Client: The target is a TPR_REGION domain-containing protein from Digenea, possibly just one domain of it: RAAFYQNRAAAKENQRQYESAIEDCSLALSLTPHYLKALNRRAHLYEKLKKWDECLLDMTACCIFEKFKNADNIVFMDQVLKTIGQLKAQEERSKLLHELPSASFIRNYLR

The starting design is a 79-residue minibinder: MKIIEVRVGDNFSEIVKRLFSLVSDKYELEREEKKDGRTYIEFSVPDDVEDYDFEKLHELLVRANGGNFSLRIYKEDDE

This is the structural model for those sequences.
Amino acid sequence: RAAFYQNRAAAKENQRQYESAIEDCSLALSLTPHYLKALNRRAHLYEKLKKWDECLLDMTACCIFEKFKNADNIVFMDQVLKTIGQLKAQEERSKLLHELPSASFIRNYLR
Amino acid sequence: MKIIEVRVGDNFSEIVKRLFSLVSDKYELEREEKKDGRTYIEFSVPDDVEDYDFEKLHELLVRANGGNFSLRIYKEDDE
């Protein structure tokens, strides 16, 4: 039954109906919380929508359940973490329009 | 019980709390203190929760956070 919702999410994803696909992944996960296919799909759907925090949470759950043995998912998690860090550095850069550049900004995300 | 001590920049503190809660549904947030732009957090988890997942998360968070992240794990021993 969880597989029905996960399969329907895949079809919706192929039709670029990303938020509706996320709803079906969430239904699958409500029935089977450790359903790796649905977690993986929802993480990539959140990536398409640039919802980076939600993406990170779902991919981290995948990595934990897989005992960090799936190298592709570790790479993806690392990329999402770096994207989140870059967005936080952009917030710091906007503050620098009113201040001298700081060493911490230069060290973390030089632009 | 094991104690997981974390220091992180304030802007990552909420995501770190959510990430670490994924390792075990039996974690408890024991302490959270914000000081000088950093958040200091202590979690407790049962001793049978593996350090491995916390150490893998540590590696990834250090890379993403430019050294503004540290983690220490220790056991409350042992009567």
């Amino acid at each position: 039954r969880a597989a029905f919702y996960q399969n329907r999410a895949a079809a919706k994803e192929n039709q670029r109906q990303y938020e509706s696909a996320i709803e079906d992944c969430s239904l699958a996960l409500s029935l089977t919380p450790h359903y790796l296919k649905a977690l993986n799909r929802r993480a990539h759907l959140y990536e398409k929508l640039k919802k980076w925090d939600e993406c990170l949470l779902d991919m981290t759950a995948c990595c934990i359940f897989e005992k960090f043995k799936n190298a592709d998912n570790i790479v993806f998690m690392d990329q999402v973490l770096k994207t989140i860090g870059q967005l936080k550095a952009q917030e710091e850069r906007s503050k620098l329009l009113h201040e001298l550049p700081s060493a911490s900004f230069i060290r973390n995300y030089l632009r | 019980m094991k104690i997981i001590e974390v220091r992180v920049g304030d802007n990552f503190s909420e995501i770190v709390k959510r990430l670490f809660s994924l390792v075990s549904d039996k974690y408890e947030l024991e302490r959270e203190e914000k000081k000088d732009g950093r958040t200091y957090i202590e979690f407790s988890v049962p001793d049978d929760v593996e350090d491995y997942d916390f150490e893998k998360l540590h590696e990834l968070l250090v890379r993403a956070n430019g050294g503004n992240f540290s983690l220490r794990i220790y056991k409350e021993d042992d009567e």

How does it sit?

Consultant: It binds through two helices in the model. On the first, binder Asn11 and Phe12 lie by target Lys88, with Phe12 also against Ile84 and Gly85, while binder Ile15, Arg18, Leu19 and Leu22 cover target Asp53, Leu56, Leu57 and Thr60. On the second, binder Tyr52, Asp53, Lys56 and Leu57 gather around target Phe68, in a loop, and binder Leu60, Arg63 and Ala64 meet target Met77, Asp78 and Leu81. Every structure and binding outcome here is computed, not measured.

Client: Is p.Tyr52Trp deleterious to binding?

Consultant: Yes, severely so in the prediction. Tyr52 rests on target Phe68 and hydrogen-bonds to the backbone of target Lys67. Tryptophan does neither and lies against target Ile64 instead. Its larger ring system, with no hydroxyl, apparently fits this loop poorly.

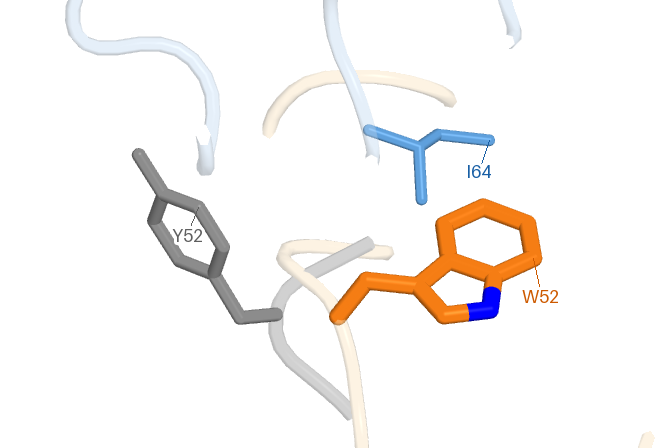
Binder p.Tyr52Trp near target Ile64, with the old binder laid onto the new pose, the old side chain gray, the new one orange and target residues blue. The close-ups each come from a single predicted structure, whose polar contacts are dashed; the text counts only contacts that most of the models share.

Client: Does p.Val23Ala reduce binding?

Consultant: Yes, predicted binding falls sharply, and the variant cannot be placed on the target reliably. Val23, on the first helix, only grazes target Ile64, which hardly explains the loss. It may help support the binder's own fold.

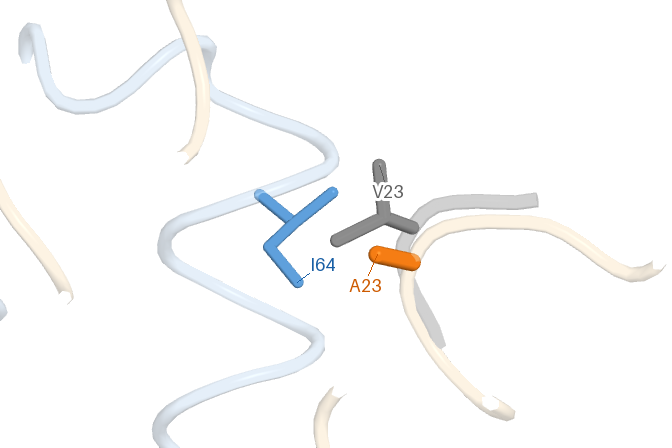
Binder p.Val23Ala beside target Ile64.

Client: What is the impact of p.Leu22Phe?

Consultant: Predicted binding strength decreases greatly, again without a trustworthy pose. Leu22 nestles against target Leu57 and Thr60. Phenylalanine is also hydrophobic, but its rigid ring may be too bulky for the space between the helices.

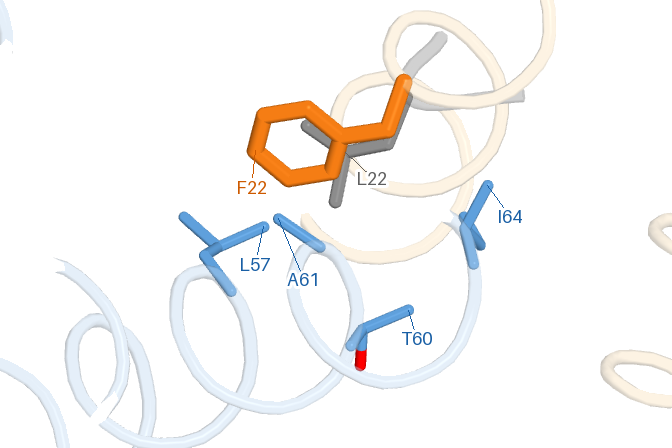
Binder p.Leu22Phe with target Leu57, Thr60, Ala61 and Ile64.

Client: Would p.Leu60Arg make the binder better?

Consultant: Probably not; it looks worse. Like the leucine, arginine lies against target Met77 and Asp78, and it adds a salt bridge to Asp78. But the pose shifts: binder Leu19 leaves target Leu56, binder Leu22 leaves target Thr60, and Tyr52 loses its hydrogen bond. In this setting, the new charge pair seems not to repay the disturbance.

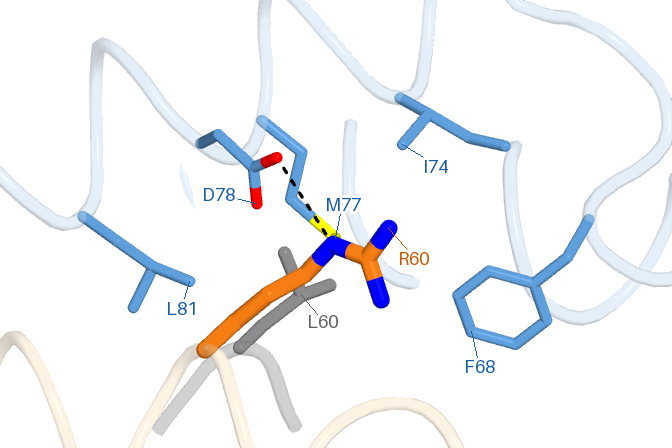
Binder p.Leu60Arg with target Met77, Asp78 and their neighbours.

Client: What would you anticipate from p.Asn11Met + p.Leu61His?

Consultant: A decline in predicted binding. Methionine still touches target Lys88, but the backbone hydrogen bond that Asn11 makes to it is gone. On the second helix, histidine presses on target Leu81, which Leu61 only brushes. The pose shifts and binder Phe12 loses target Lys88. Either edit could be responsible.

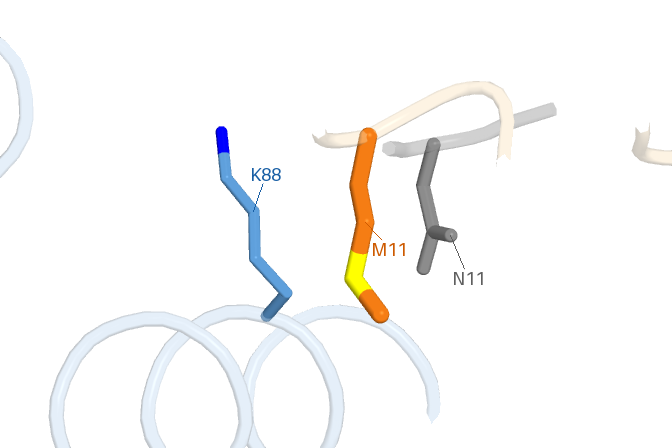
Binder p.Asn11Met beside target Lys88.

Client: Is p.Lys56Gln deleterious?

Consultant: No, it is predicted to be advantageous, and this variant becomes the incumbent, the design that further edits build on. Both side chains lie against target Phe68, so the contacts don't explain the gain. A neutral amide may be easier than a charged amine to tuck beside that ring, near the positive target Lys67.

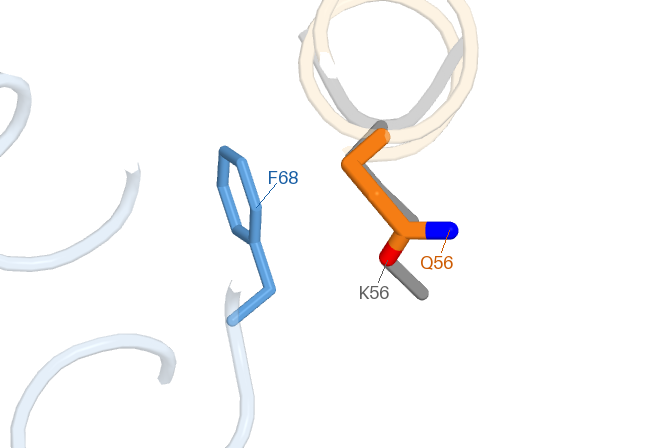
Binder p.Lys56Gln beside target Phe68.

Client: Does p.Phe12Leu + p.Leu60Met reduce binding?

Consultant: Yes, by a wide margin in the prediction. Where Phe12 spans target Ile84, Gly85 and Lys88, leucine scarcely reaches Ile84, and binder Asn11 loses its hydrogen bond. Met60 keeps target Met77 and Asp78 and adds Ile74. Losing the aromatic ring is the likelier cause, though the edits are not separated.

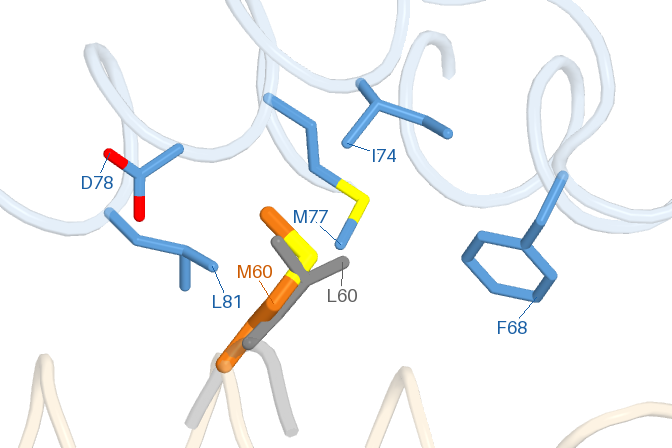
Binder p.Leu60Met with target Ile74, Met77, Asp78 and their neighbours.

Client: What does p.Tyr52Met do to binding strength?

Consultant: It is predicted to decrease it greatly. The tyrosine engages target Lys67 and Phe68, whereas methionine finds no lasting contact, and binder Leu57 also comes off Phe68. A new salt bridge from binder Glu50 to target Lys67 does not compensate. A flexible hydrophobic chain seems a poor substitute for this ring.

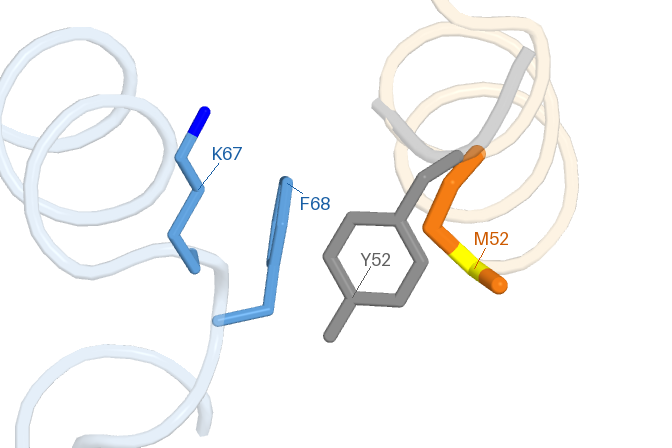
Binder p.Tyr52Met with target Lys67 and Phe68.

Client: Would p.Phe12Trp make the binder better?

Consultant: Probably, yes; predicted binding improves, and Trp12 joins Gln56 in the incumbent. Tryptophan keeps the phenylalanine's contacts with target Ile84, Gly85 and Lys88 and extends to Leu81, although binder Leu61 eases off that residue. Glycine has no side chain, so Gly85 plausibly leaves a shallow hollow in the target helix that a broad, flat ring covers well.

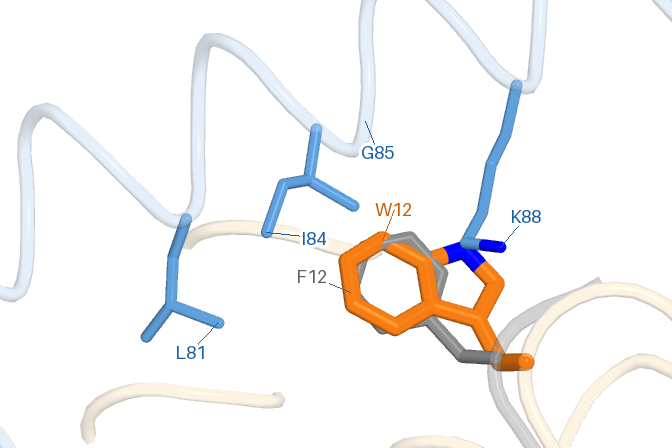
Binder p.Phe12Trp with target Leu81, Ile84, Gly85 and Lys88.

Client: And if you tried p.Asn11Tyr?

Consultant: I would expect a steep decline. Tyrosine hydrogen-bonds to target Asp53 and touches Ile84 and Lys88, but the backbone hydrogen bond to Lys88 disappears. The pose shifts, and binder Trp12 moves from target Ile84, Gly85 and Lys88 to Leu56. The new ring appears to win its contacts at its neighbour's expense.

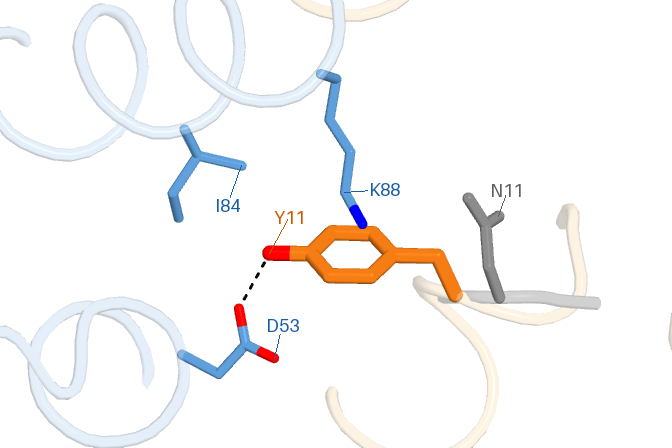
Binder p.Asn11Tyr with target Asp53, Ile84 and Lys88, the old binder laid onto the new pose.

Client: Is p.Tyr52Gln + p.Leu61Trp deleterious?

Consultant: Yes, strongly, by prediction. Gln52 holds neither target Lys67 nor Phe68. Trp61 reaches target Leu56 and Leu81, while binder Trp12 loses target Gly85 and binder Leu19 and Leu22 lose target Leu56 and Thr60, respectively. Removing the tyrosine is costly in earlier variants, and crowding by Trp61 may add to that, but their shares are unknown.

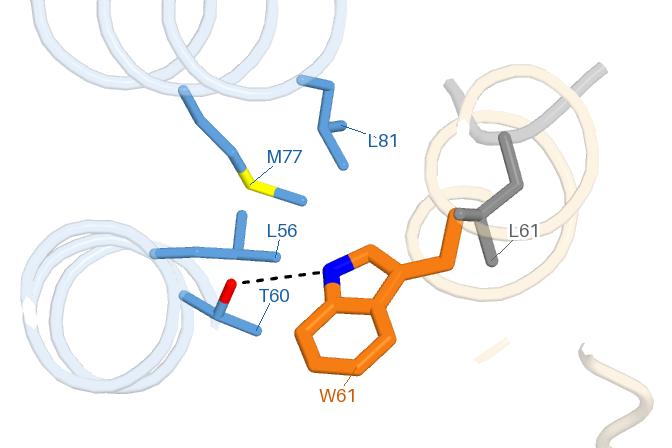
Binder p.Leu61Trp with target Leu56, Thr60, Met77 and Leu81.

Client: Does p.Leu60Arg + p.Leu61Val reduce binding?

Consultant: No, it increases predicted binding, and both edits enter the incumbent. Arg60 keeps the leucine's contact with target Met77 and forms a salt bridge with target Asp78, which binder Arg63 gives up. Val61, like the leucine, only skims target Leu81. Binder Leu19 gains target Leu57, while Tyr52 loses its hydrogen bond and binder Asp53 leaves target Phe68.

Arg60 alone looks worse in the starting design, so context matters. The smaller valine may let it settle without shifting the pose, but Trp12 and Gln56 are also present now, so neither new edit can take the credit alone.

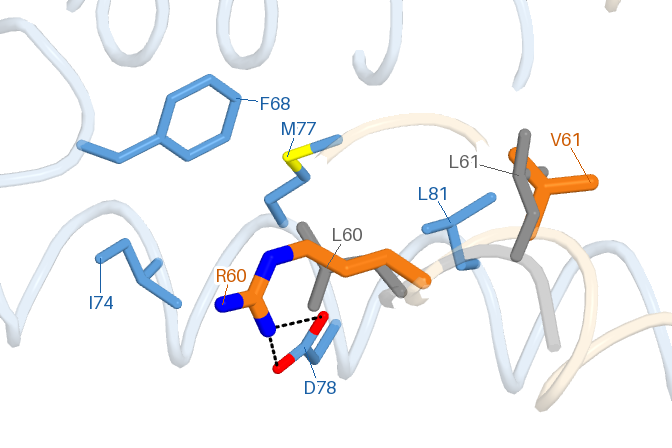
Binder p.Leu60Arg + p.Leu61Val with target Met77, Asp78, Leu81 and their neighbours.

Client: What is the impact of p.Lys34Ser?

Consultant: Predicted binding strength is essentially unaffected, so the incumbent stays. Position 34 is on the binder's second strand, where neither lysine nor serine keeps in touch with the target.

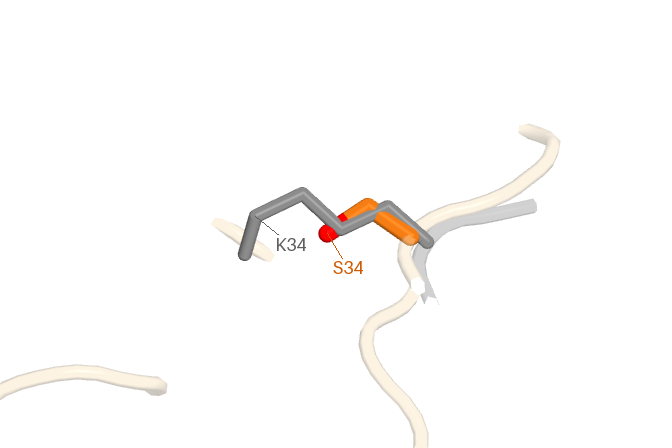
Binder p.Lys34Ser, with no target residue close enough to draw.

Client: Would p.Arg7Leu make the binder better?

Consultant: Probably not; it looks unchanged and is not kept. On the first strand, arginine has no steady target partner, and leucine finds none either, so the added hydrophobic surface has nothing on the target to cover.

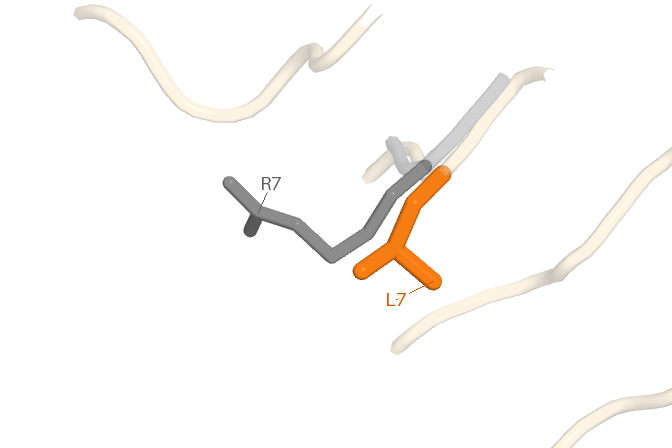
Binder p.Arg7Leu, with no target residue close enough to draw.

Client: What would you anticipate from p.Lys35Glu?

Consultant: Essentially no change in predicted binding, and the incumbent keeps its lysine. This second-strand position is off the interface with either residue, presumably too distant for a charge reversal to matter.

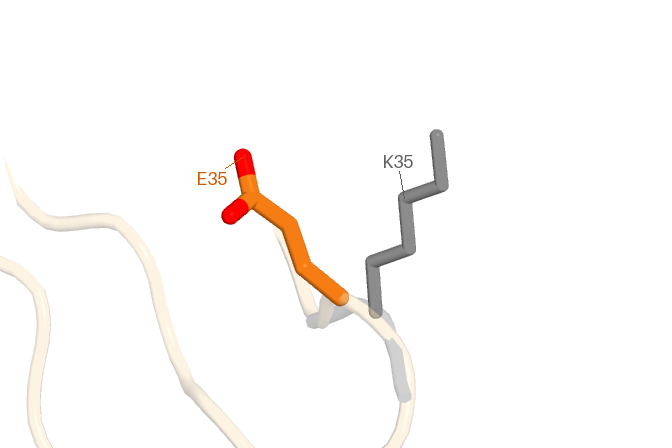
Binder p.Lys35Glu, with no target residue close enough to draw.

Client: Is p.Glu5Pro + p.Arg18Lys deleterious?

Consultant: Yes, it is predicted to be. Lys18 lies on target Leu57 as the arginine does, and first-strand position 5 engages the target neither before nor after, so the contacts offer no explanation. Proline lacks the backbone NH used to pair strands and could unsettle the fold.

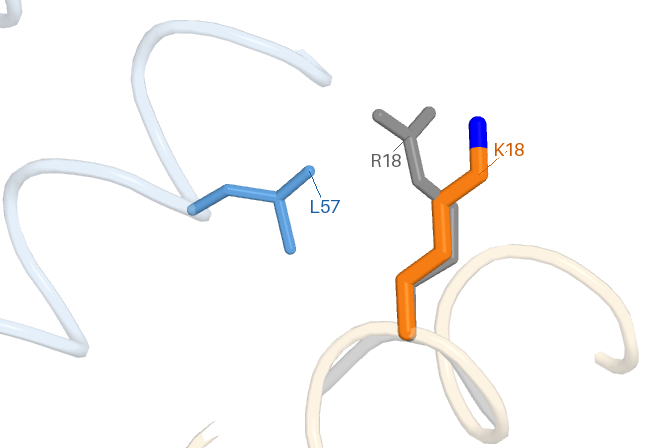
Binder p.Arg18Lys beside target Leu57.

Client: Does p.Arg18Lys alone reduce binding?

Consultant: No, predicted binding holds, though without a gain to displace the incumbent. Both residues offer a long aliphatic stem to target Leu57. That points to Pro5 as the likely problem in the paired variant.

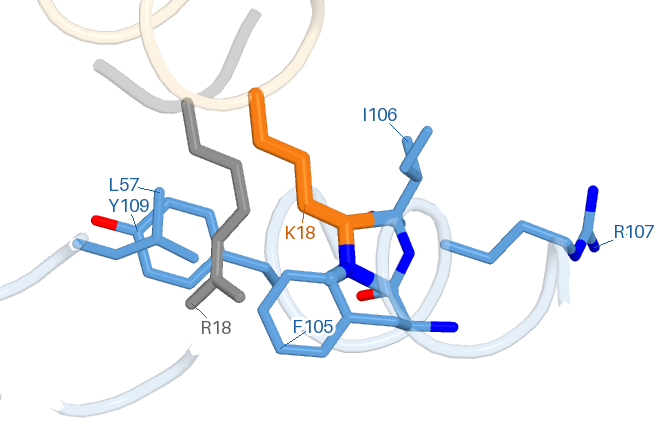
Binder p.Arg18Lys with target Leu57, Phe105, Ile106, Arg107 and Tyr109.

Client: What is the impact of p.Tyr52Val + p.Ala64Leu?

Consultant: Predicted binding strength decreases greatly. Val52 touches target Ile64 in place of Phe68. Leu64, on the second helix, adds target Asp78 to the alanine's contact with Leu81, but binder Trp12 loses target Gly85, and binder Ile15 and Leu19 lose target Leu56. The missing tyrosine is a likely cause; the bulkier Leu64 may also prop the helices apart.

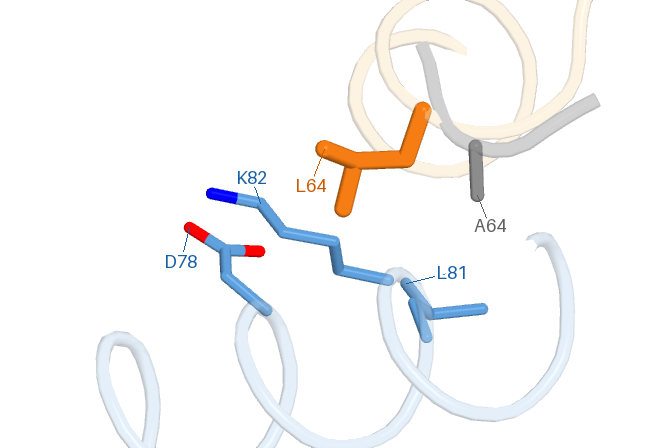
Binder p.Ala64Leu with target Asp78, Leu81 and Lys82.

Client: Which design is best overall?

Consultant: The one carrying p.Phe12Trp + p.Lys56Gln + p.Leu60Arg + p.Leu61Val. It is predicted to bind far better than the start, with a confidently modelled interface. Its sequence is: MKIIEVRVGDNWSEIVKRLFSLVSDKYELEREEKKDGRTYIEFSVPDDVEDYDFEQLHERVVRANGGNFSLRIYKEDDE

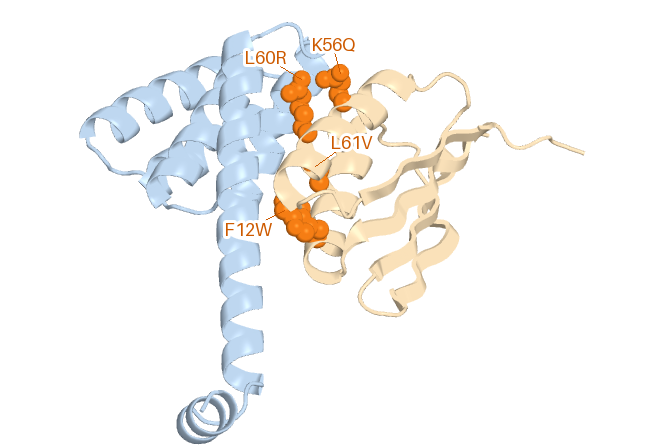
The whole final complex, with the target pale blue, the binder pale orange and the side chains that differ from the start as orange spheres.

Client: So what does this target want from a binder?

Consultant: On the first helix, the predictions favor a broad aromatic at binder position 12, with tryptophan covering target Leu81, Ile84, Gly85 and Lys88, and Asn11 beside it keeping the backbone hydrogen bond to Lys88. Binder Ile15, Leu19 and Leu22 supply aliphatic packing along target Leu56, Leu57 and Thr60, Val23 is best retained, and position 18 accepts arginine or lysine.

On the second helix, they favor Tyr52 and neutral Gln56 against target Phe68. Every variant replacing that tyrosine looks far worse, yet the best design lacks its hydrogen bond, suggesting that the ring's fit matters more. Binder Arg60 pairs with target Asp78, but is favored only in the design that also has Val61, Trp12 and Gln56. Small Ala64 lies against target Leu81.

The predictions argue against bulky rings at binder positions 11 and 22 and, less certainly, against larger residues at 61 and 64, leucine at 12 and proline at 5. The edits at strand positions 7, 34 and 35 offer nothing. Above all, avoid buying a new contact by pulling the first helix off target Leu56, Thr60 or Gly85, a pattern that recurs among variants predicted to bind less well.